The target, an Rrf2 family transcriptional regulator from Halobacteriovoraceae: MKKNSRTSVAIHSVLHLSMMDRPVTSEELGQCQNTNPVMIRRILGDLKKAEIVDSEKGHGGGWILLKSPKAITFQDIFMALNDSLLPSPIELDEGENCLIMKEICSTMDEFLDEAEILLAKKLSKITIQSLINQIPKTN

The starting design, a 67-residue minibinder: PPPLEDILDQFERFMAFVEELFDLYRSFRARFRRGELTEEQMREMARQLARAFRRFLRFIRELAEDE

Predicted starting complex, target first:
């Protein structure tokens, strides 16, 4: 398992923030995940643009959640990090004039559209709260 | 829901599939543009792409239904 993918870092960071009653710095999030604080800032910056997190300035500042863990889904996080779940079908067909290639691209468009719908449906059912619920409360 | 590490692993494997599909398409397009493919070879490559996409959709449907 790789711990350093953008999606993995984002989800672990949001989960960490959801369990703290205080702002958490990029340095602390990076330590928890063995990840460079610069990468943390970039990823959390994307989440901030999507209004999932915010940053607090000054001493004692850091990152905080803007939404309840019940309202944050994997779909929300994925879309915050990307423009879409899958590549645009139009980009695959760009500049192609051959009829056989256009038929192939049209077929790819249909499959990618269906795949994105199914993936979005799956990811929209997984909330950060559901991950929290898996954590034993003995600690 | 499954453990977080399992979800992340499945997603990483899913994104690897997506990248493989686009690599296959780009390789096919490059060979086609170089004139390296006959009409029959183009049809066979189209069938290979279609088969890869169908396996991909089946994989995603199983993930979507496996709750």
């Amino acid at each position: 398992m790789k711990k350093n993918s953008r999606t993995s870092v984002a989800i672990h960071s949001v989960l960490h923030l959801s369990m703290m009653d205080r702002p958490v710095t990029s340095e602390e999030l990076g330590q928890c995940q063995n990840t460079n604080p610069v990468m943390i800032r970039r990823i959390l910056g994307d989440l901030k643009k999507a209004e999932i997190v915010d940053s607090e300035k000054g001493h004692g500042g850091g990152w905080i959640l803007l939404k309840s863990p019940k309202a944050i889904t994997f779909q929300d996080i994925f879309m915050a990090l990307n423009d879409s779940l899958l590549p645009s079908p139009i980009e695959l067909d760009e500049g192609e004039n051959c009829l056989i290639m256009k038929e192939i691209c049209s077929t790819m468009d249909e499959f990618l559209d269906e795949a994105e719908i199914l993936l979005a449906k799956k990811l929209s059912k997984i909330t950060i709260q559901s991950l929290i619920n898996q954590i034993p409360k003995t600690n | 829901p499954p453990p977080l590490e399992d979800i992340l692993d499945q997603f990483e494997r899913f994104m690897a599939f997506v990248e493989e599909l686009f690599d296959l398409y780009r390789s096919f397009r490059a060979r086609f543009r170089r004139g390296e493919l006959t009409e029959e070879q183009m049809r066979e490559m189209a069938r290979q792409l279609a088969r890869a996409f169908r396996r991909f959709l089946r994989f995603i449907r199983e993930l979507a239904e496996d709750e």

The site was a long, mostly hydrophobic surface. The target's I11, H12 and F74 lay at one end, its loop around L86 and P87 ran alongside the middle, and a helical stretch from I100 to L119 supplied a row of nonpolar side chains. The binder laid two helices across it.

All the structures and binding effects described here came from computation rather than measurement. Each design added a few swaps to the best binder so far, called the baseline, and was compared with it.

## Design 1: positions 15, 42 and 64

M15R/M42L/A64I was predicted to be advantageous. In the binder's first helix, M15 had only grazed the target's L85. Arginine packed against it, formed a salt bridge with target D83 and hydrogen-bonded to T7, a plausible use of its long stem and charged tip. L42 added contact with target M101, and I64 reached target I126. Any of the three could have helped, and all entered the baseline.

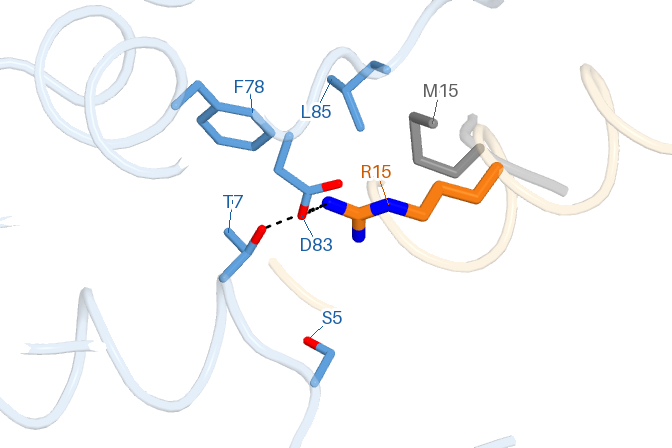
M15R, with the old side chain in gray, the new one in orange, and target residues including T7, D83 and L85 in blue. Here and below, any dashes link polar atoms that lie close in one sampled model; the description keeps to bonds found in a majority of the models.

## Design 2: the second helix

The pair M45A/F53Q was also predicted to be advantageous, and both swaps were kept. Position 45 had no steady target contact before or after. Glutamine at 53 stayed on the target's F111 but gave up M108, which the binder's L21 picked up. These contacts did not clearly explain the gain.

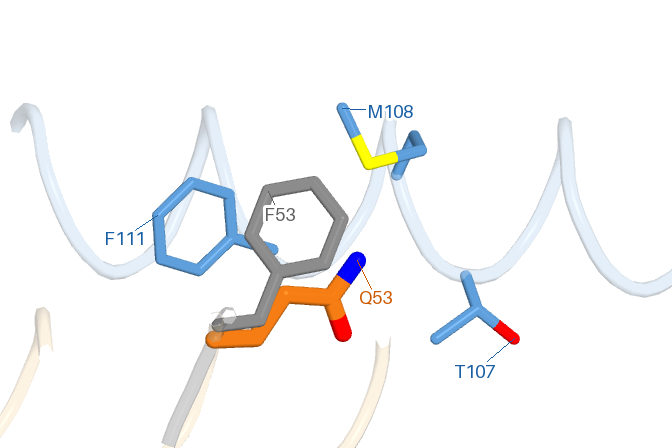
F53Q beside the target's T107, M108 and F111.

## Design 3: positions 22, 25 and 60

F22L/Y25F/I60M was predicted to be tolerated, with no real change, so the baseline stood. L22 still touched the target's P87 and M108, F25 lost a hydrogen bond to the backbone of target E91 but kept most of its packing, and M60 remained on target L118 and L119. Similar nonpolar coverage may explain the similar result.

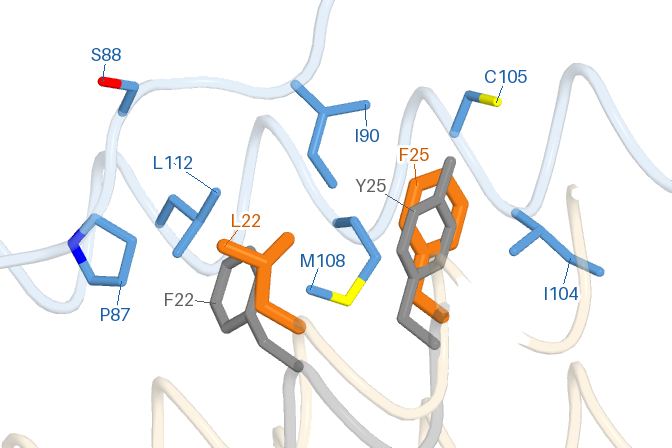
Y25F and F22L among target residues including P87, I90, I104 and M108.

## Design 4: early in the first helix

The prediction for E5D/L8G/F11L was damaging, and the swaps were dropped. F11 had packed against the target's F74, F78, L85 and L123, whereas leucine only brushed L123. Glycine lost the contact with target S8, and the shorter D5 lost the hydrogen bond to target H12. All three side chains shrank, probably leaving this end underfilled.

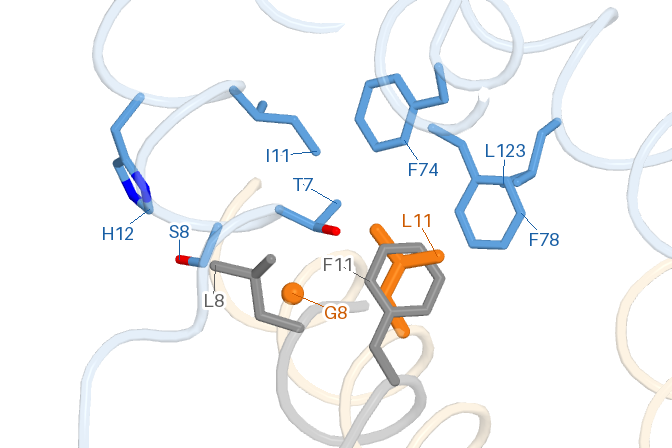
F11L and L8G near the target's S8, F74, F78 and L123.

## Design 5: positions 4, 29, 53 and 57

L4Y/R29K/Q53L/L57M was predicted to be strongly damaging and was discarded. Tyrosine at 4 lost leucine's contacts with target I11 and F74, and the binder's P1 let go of target S130 and Q134, suggesting a displaced N-terminus. M57 kept only target F111 of its three partners. K29 traded target M101 for a hydrogen bond to the E91 backbone, while L53 stayed on target F111.

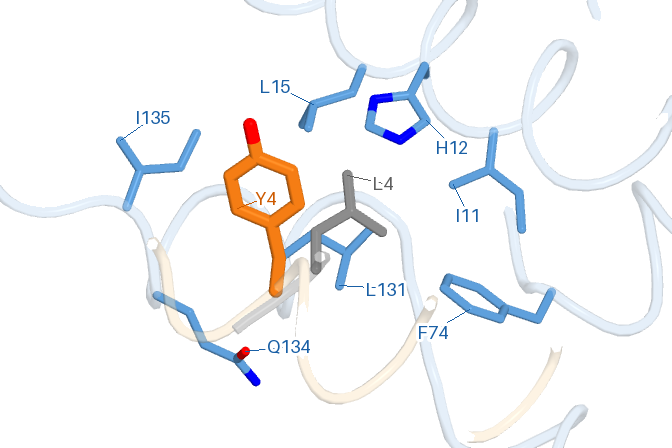
L4Y with the target's I11, H12, L15, F74 and L131.

## Design 6: positions 2, 8, 22 and 57

Together, P2I/L8I/F22A/L57A were predicted to be strongly damaging, and none was kept. F22 had spanned the target's P87, M108 and L112, but alanine touched only P89. A57 hardly reached target F111, and I2 lost a backbone hydrogen bond to target Q134. Removing two large hydrophobic side chains likely cost more than I8 gained by touching target I11.

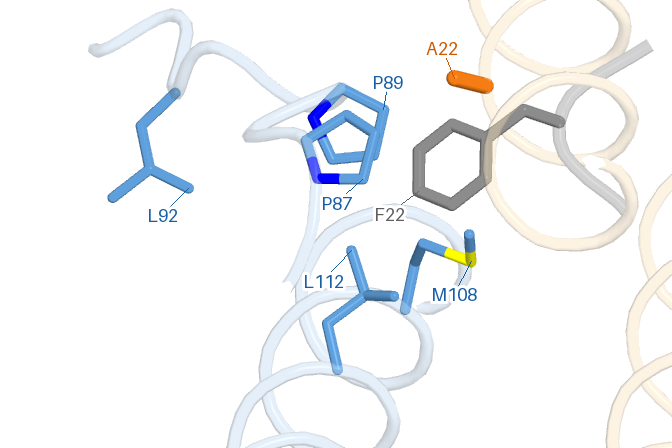
F22A facing the target's P87, P89, M108 and L112.

## Design 7: positions 5, 18, 53 and 60

E5F/V18S/Q53E/I60V came out as damaging in the prediction, leaving the baseline unchanged. The smaller V60 lost target A115, and S18 exchanged packing on target P87 for a hydrogen bond to the L85 backbone. F5 touched target H12 without the former hydrogen bond. E53 still met target F111, though an acid may be a poor neighbor for the target's E114.

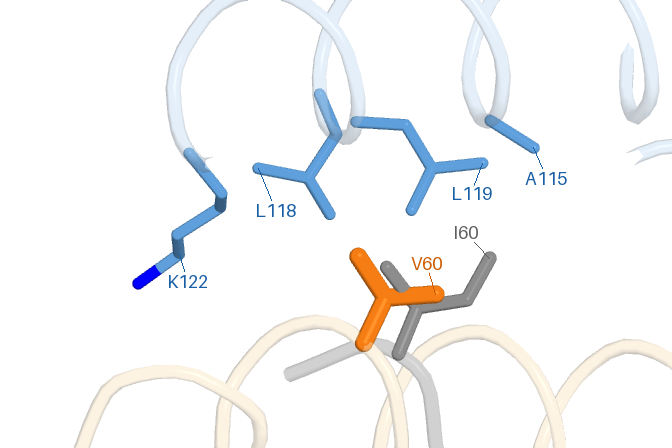
I60V alongside the target's A115, L118, L119 and K122.

## Design 8: positions 29 and 53

R29G/Q53R was predicted to be severely damaging and was set aside. R53 kept the contact with target F111 and even added a salt bridge to E114. Meanwhile, G29 all but lost the packing that arginine had made on target M101. Glycine also tends to loosen helices, so it is a plausible cause, though the two swaps were not separated.

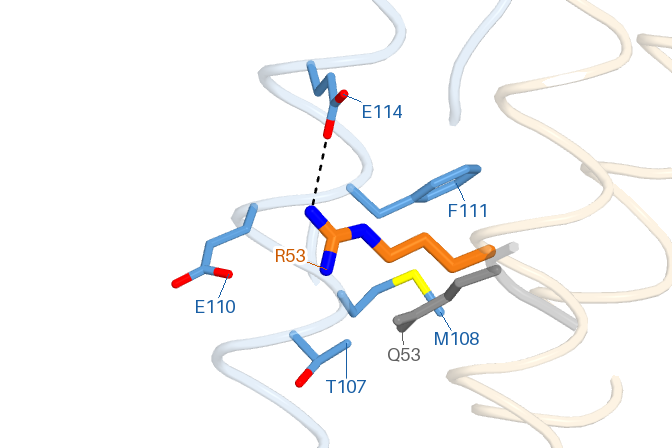
Q53R near target residues including F111 and E114.

## Design 9: positions 8 and 26

With L8F/R26Y, the predicted effect was advantageous, and both swaps joined the baseline. Leucine at 8 had packed only on the target's S8. Phenylalanine reached target M1, S8, I11 and H12, and its backbone hydrogen-bonded to that of M1. Position 26 made only glancing contact either way, so the broad ring at 8 seems the likelier contributor.

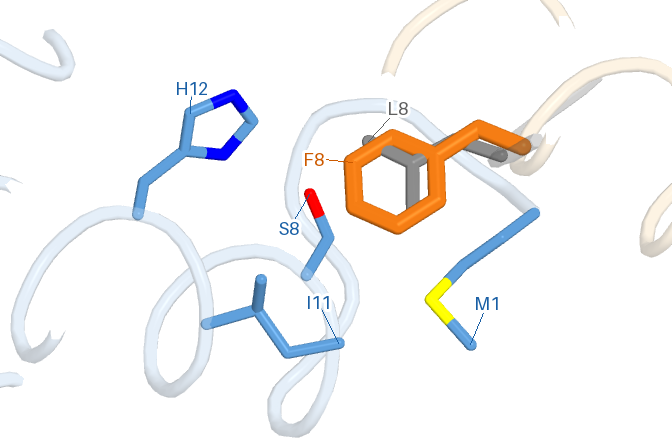
L8F with the target's M1, S8, I11 and H12.

## Design 10: positions 1 and 25

P1S/Y25F was predicted to be tolerated but brought no gain, so it was not adopted. Serine kept the backbone hydrogen bond to target Q134 while losing S130. F25, like tyrosine, lay against target I104, C105 and M108. This second neutral result involving Y25F suggested that the hydroxyl was dispensable.

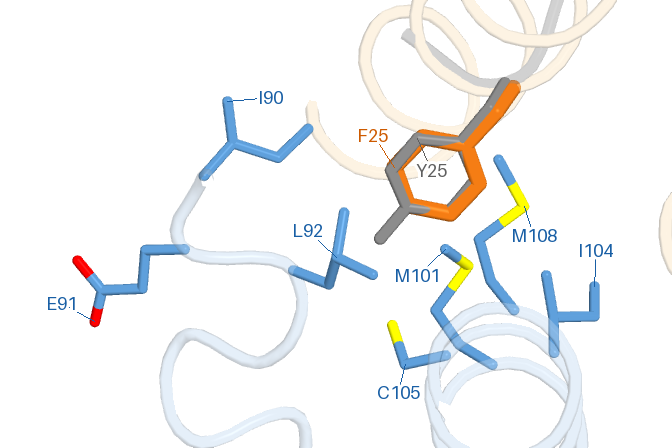
Y25F among the target's L92, M101, I104, C105 and M108.

## Design 11: positions 53 and 57

Q53H/L57E was predicted to be damaging, and the baseline stayed. L57 had packed against the target's F111, E114 and A115. Glutamate lost that packing and put a negative charge close to E114, probably a repulsive pairing. H53 traded target F111 for a hydrogen bond to E114, while the binder's R61 lost its salt bridge to that same residue.

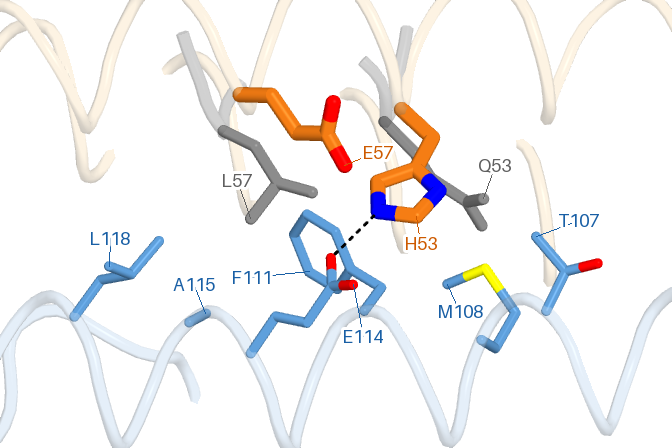
L57E and Q53H opposite the target's F111, E114 and A115.

## Design 12: positions 5, 7 and 8

A strongly damaging effect was predicted for E5L/I7A/F8Y, which went no further. Tyrosine kept only target I11 from phenylalanine's four partners, perhaps because its hydroxyl fitted poorly. L5 and A7 lost what little contact those positions had made, and the binder's first two residues no longer hydrogen-bonded to target Q134.

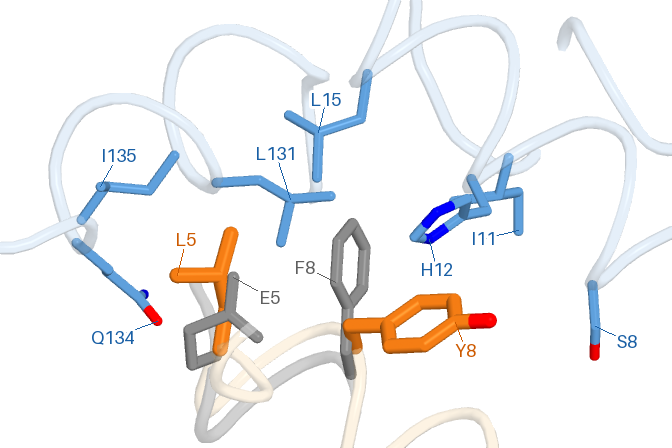
F8Y and E5L near the target's S8, I11 and H12, with the old binder laid onto the new pose.

## Design 13: positions 4, 49 and 62

L4P/L49F/E62M was predicted to be severely damaging and was rejected. Proline lost leucine's contacts with the target's I11, H12 and F74, sitting against L131 and Q134 instead. As with L4Y, the binder's P1 lost its hold. M62 made no steady contact, and new packing by F49 on target I104 and M108 apparently could not compensate.

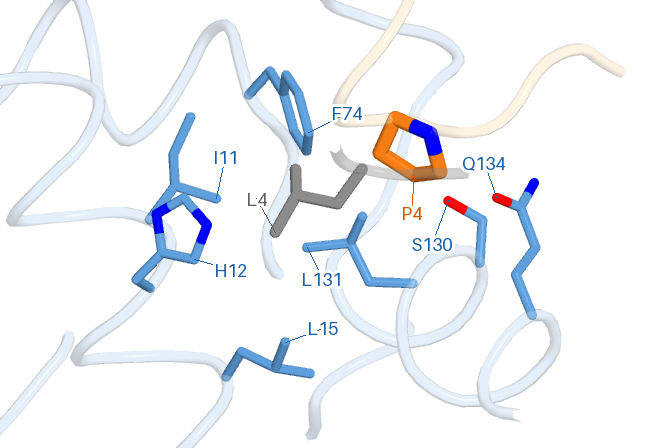
L4P with the target's I11, H12, F74, L131 and Q134.

## Design 14: positions 11, 14 and 46

For F11K/F14L/A46D, the prediction was strongly damaging, so the baseline held. Lysine formed a salt bridge with target D83 but lost the ring's contacts with M1, F74 and L123. L14 lost target L86, and D46 brought its negative charge near target E103. Adding charges at two nonpolar contact points was probably costly.

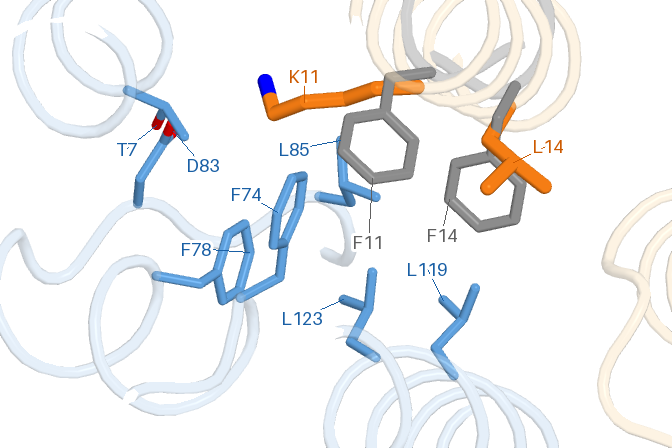
F11K and F14L among the target's F74, F78, D83, L85 and L119.

## Design 15: along the first helix

E12D/E20T/L21I/F32H was predicted to be advantageous, and all four swaps were carried forward. Histidine preserved phenylalanine's packing on the target's C98 and M101 and added a hydrogen bond to E96. D12 stayed against target M1 and gained a hydrogen bond to its backbone. I21 kept the same partners, and T20 remained off the interface. Gaining polar contacts without sacrificing packing may explain the benefit.

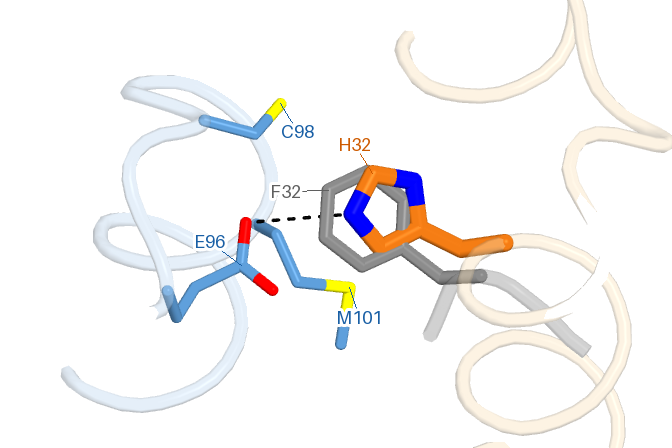
F32H beside the target's E96, C98 and M101.

## Design 16: positions 7, 11 and 51

The combination I7E/F11L/R51E was predicted to be damaging and was not kept. Leucine at 11 held the target's F74 and F78 but lost M1, L85 and L123. E7 gained a hydrogen bond to target Q134, yet its charge sat among the nonpolar F74, I126 and L131, likely an unfavorable setting. Position 51 had no steady target contact in either form.

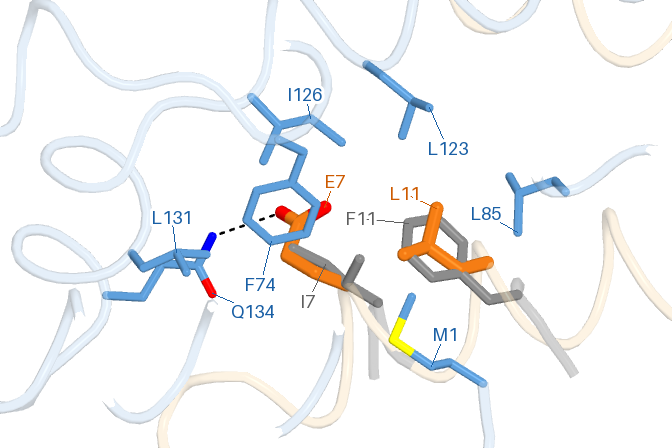
F11L and I7E near the target's F74, L85, L123, I126 and Q134.

## What the predictions favored

The best binder overall was design 15: PPPLEDIFDQFDRFRAFVETIFDLYYSFRARHRRGELTEEQLREAARQLARAQRRFLRFIRELIEDE

It carried L8F/E12D/M15R/E20T/L21I/F32H/M42L/M45A/F53Q/A64I, a set predicted to be strongly advantageous over the start, with a confidently modelled interface.

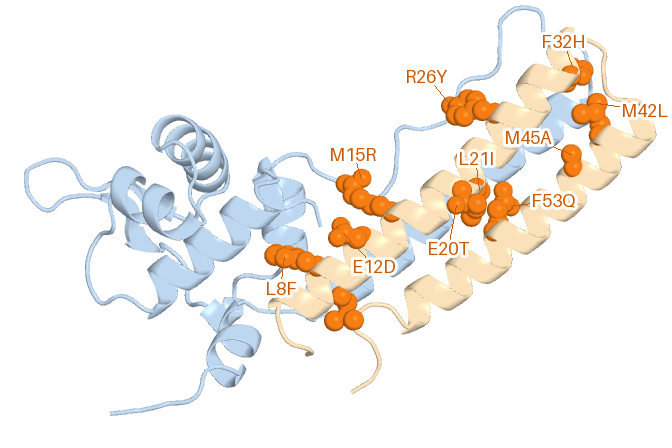
The final complex, with the target in pale blue, the binder in pale orange and the side chains that differ from the start as orange spheres.

Because swaps always came in groups, lessons about single positions remain inferences. The predictions favored a hydrophobic cluster of binder L4, F8 and F11 against the target's I11, H12, F74 and F78. Farther along, they favored substantial nonpolar side chains at binder positions 14, 22, 57 and 60, particularly leucine at 57, and an aromatic ring at 25. Polar residues fared best where they also packed: R15 by target D83, D12 by target M1, H32 by target E96, and Q53 on target F111.

The changes to avoid, by these predictions, were replacing binder L4, F8 or F11, trimming interface residues to alanine or glycine, putting charges into the hydrophobic cluster, and placing acids near the target's E103 or E114. Designs that gained a salt bridge while giving up packing could still be predicted to bind much worse.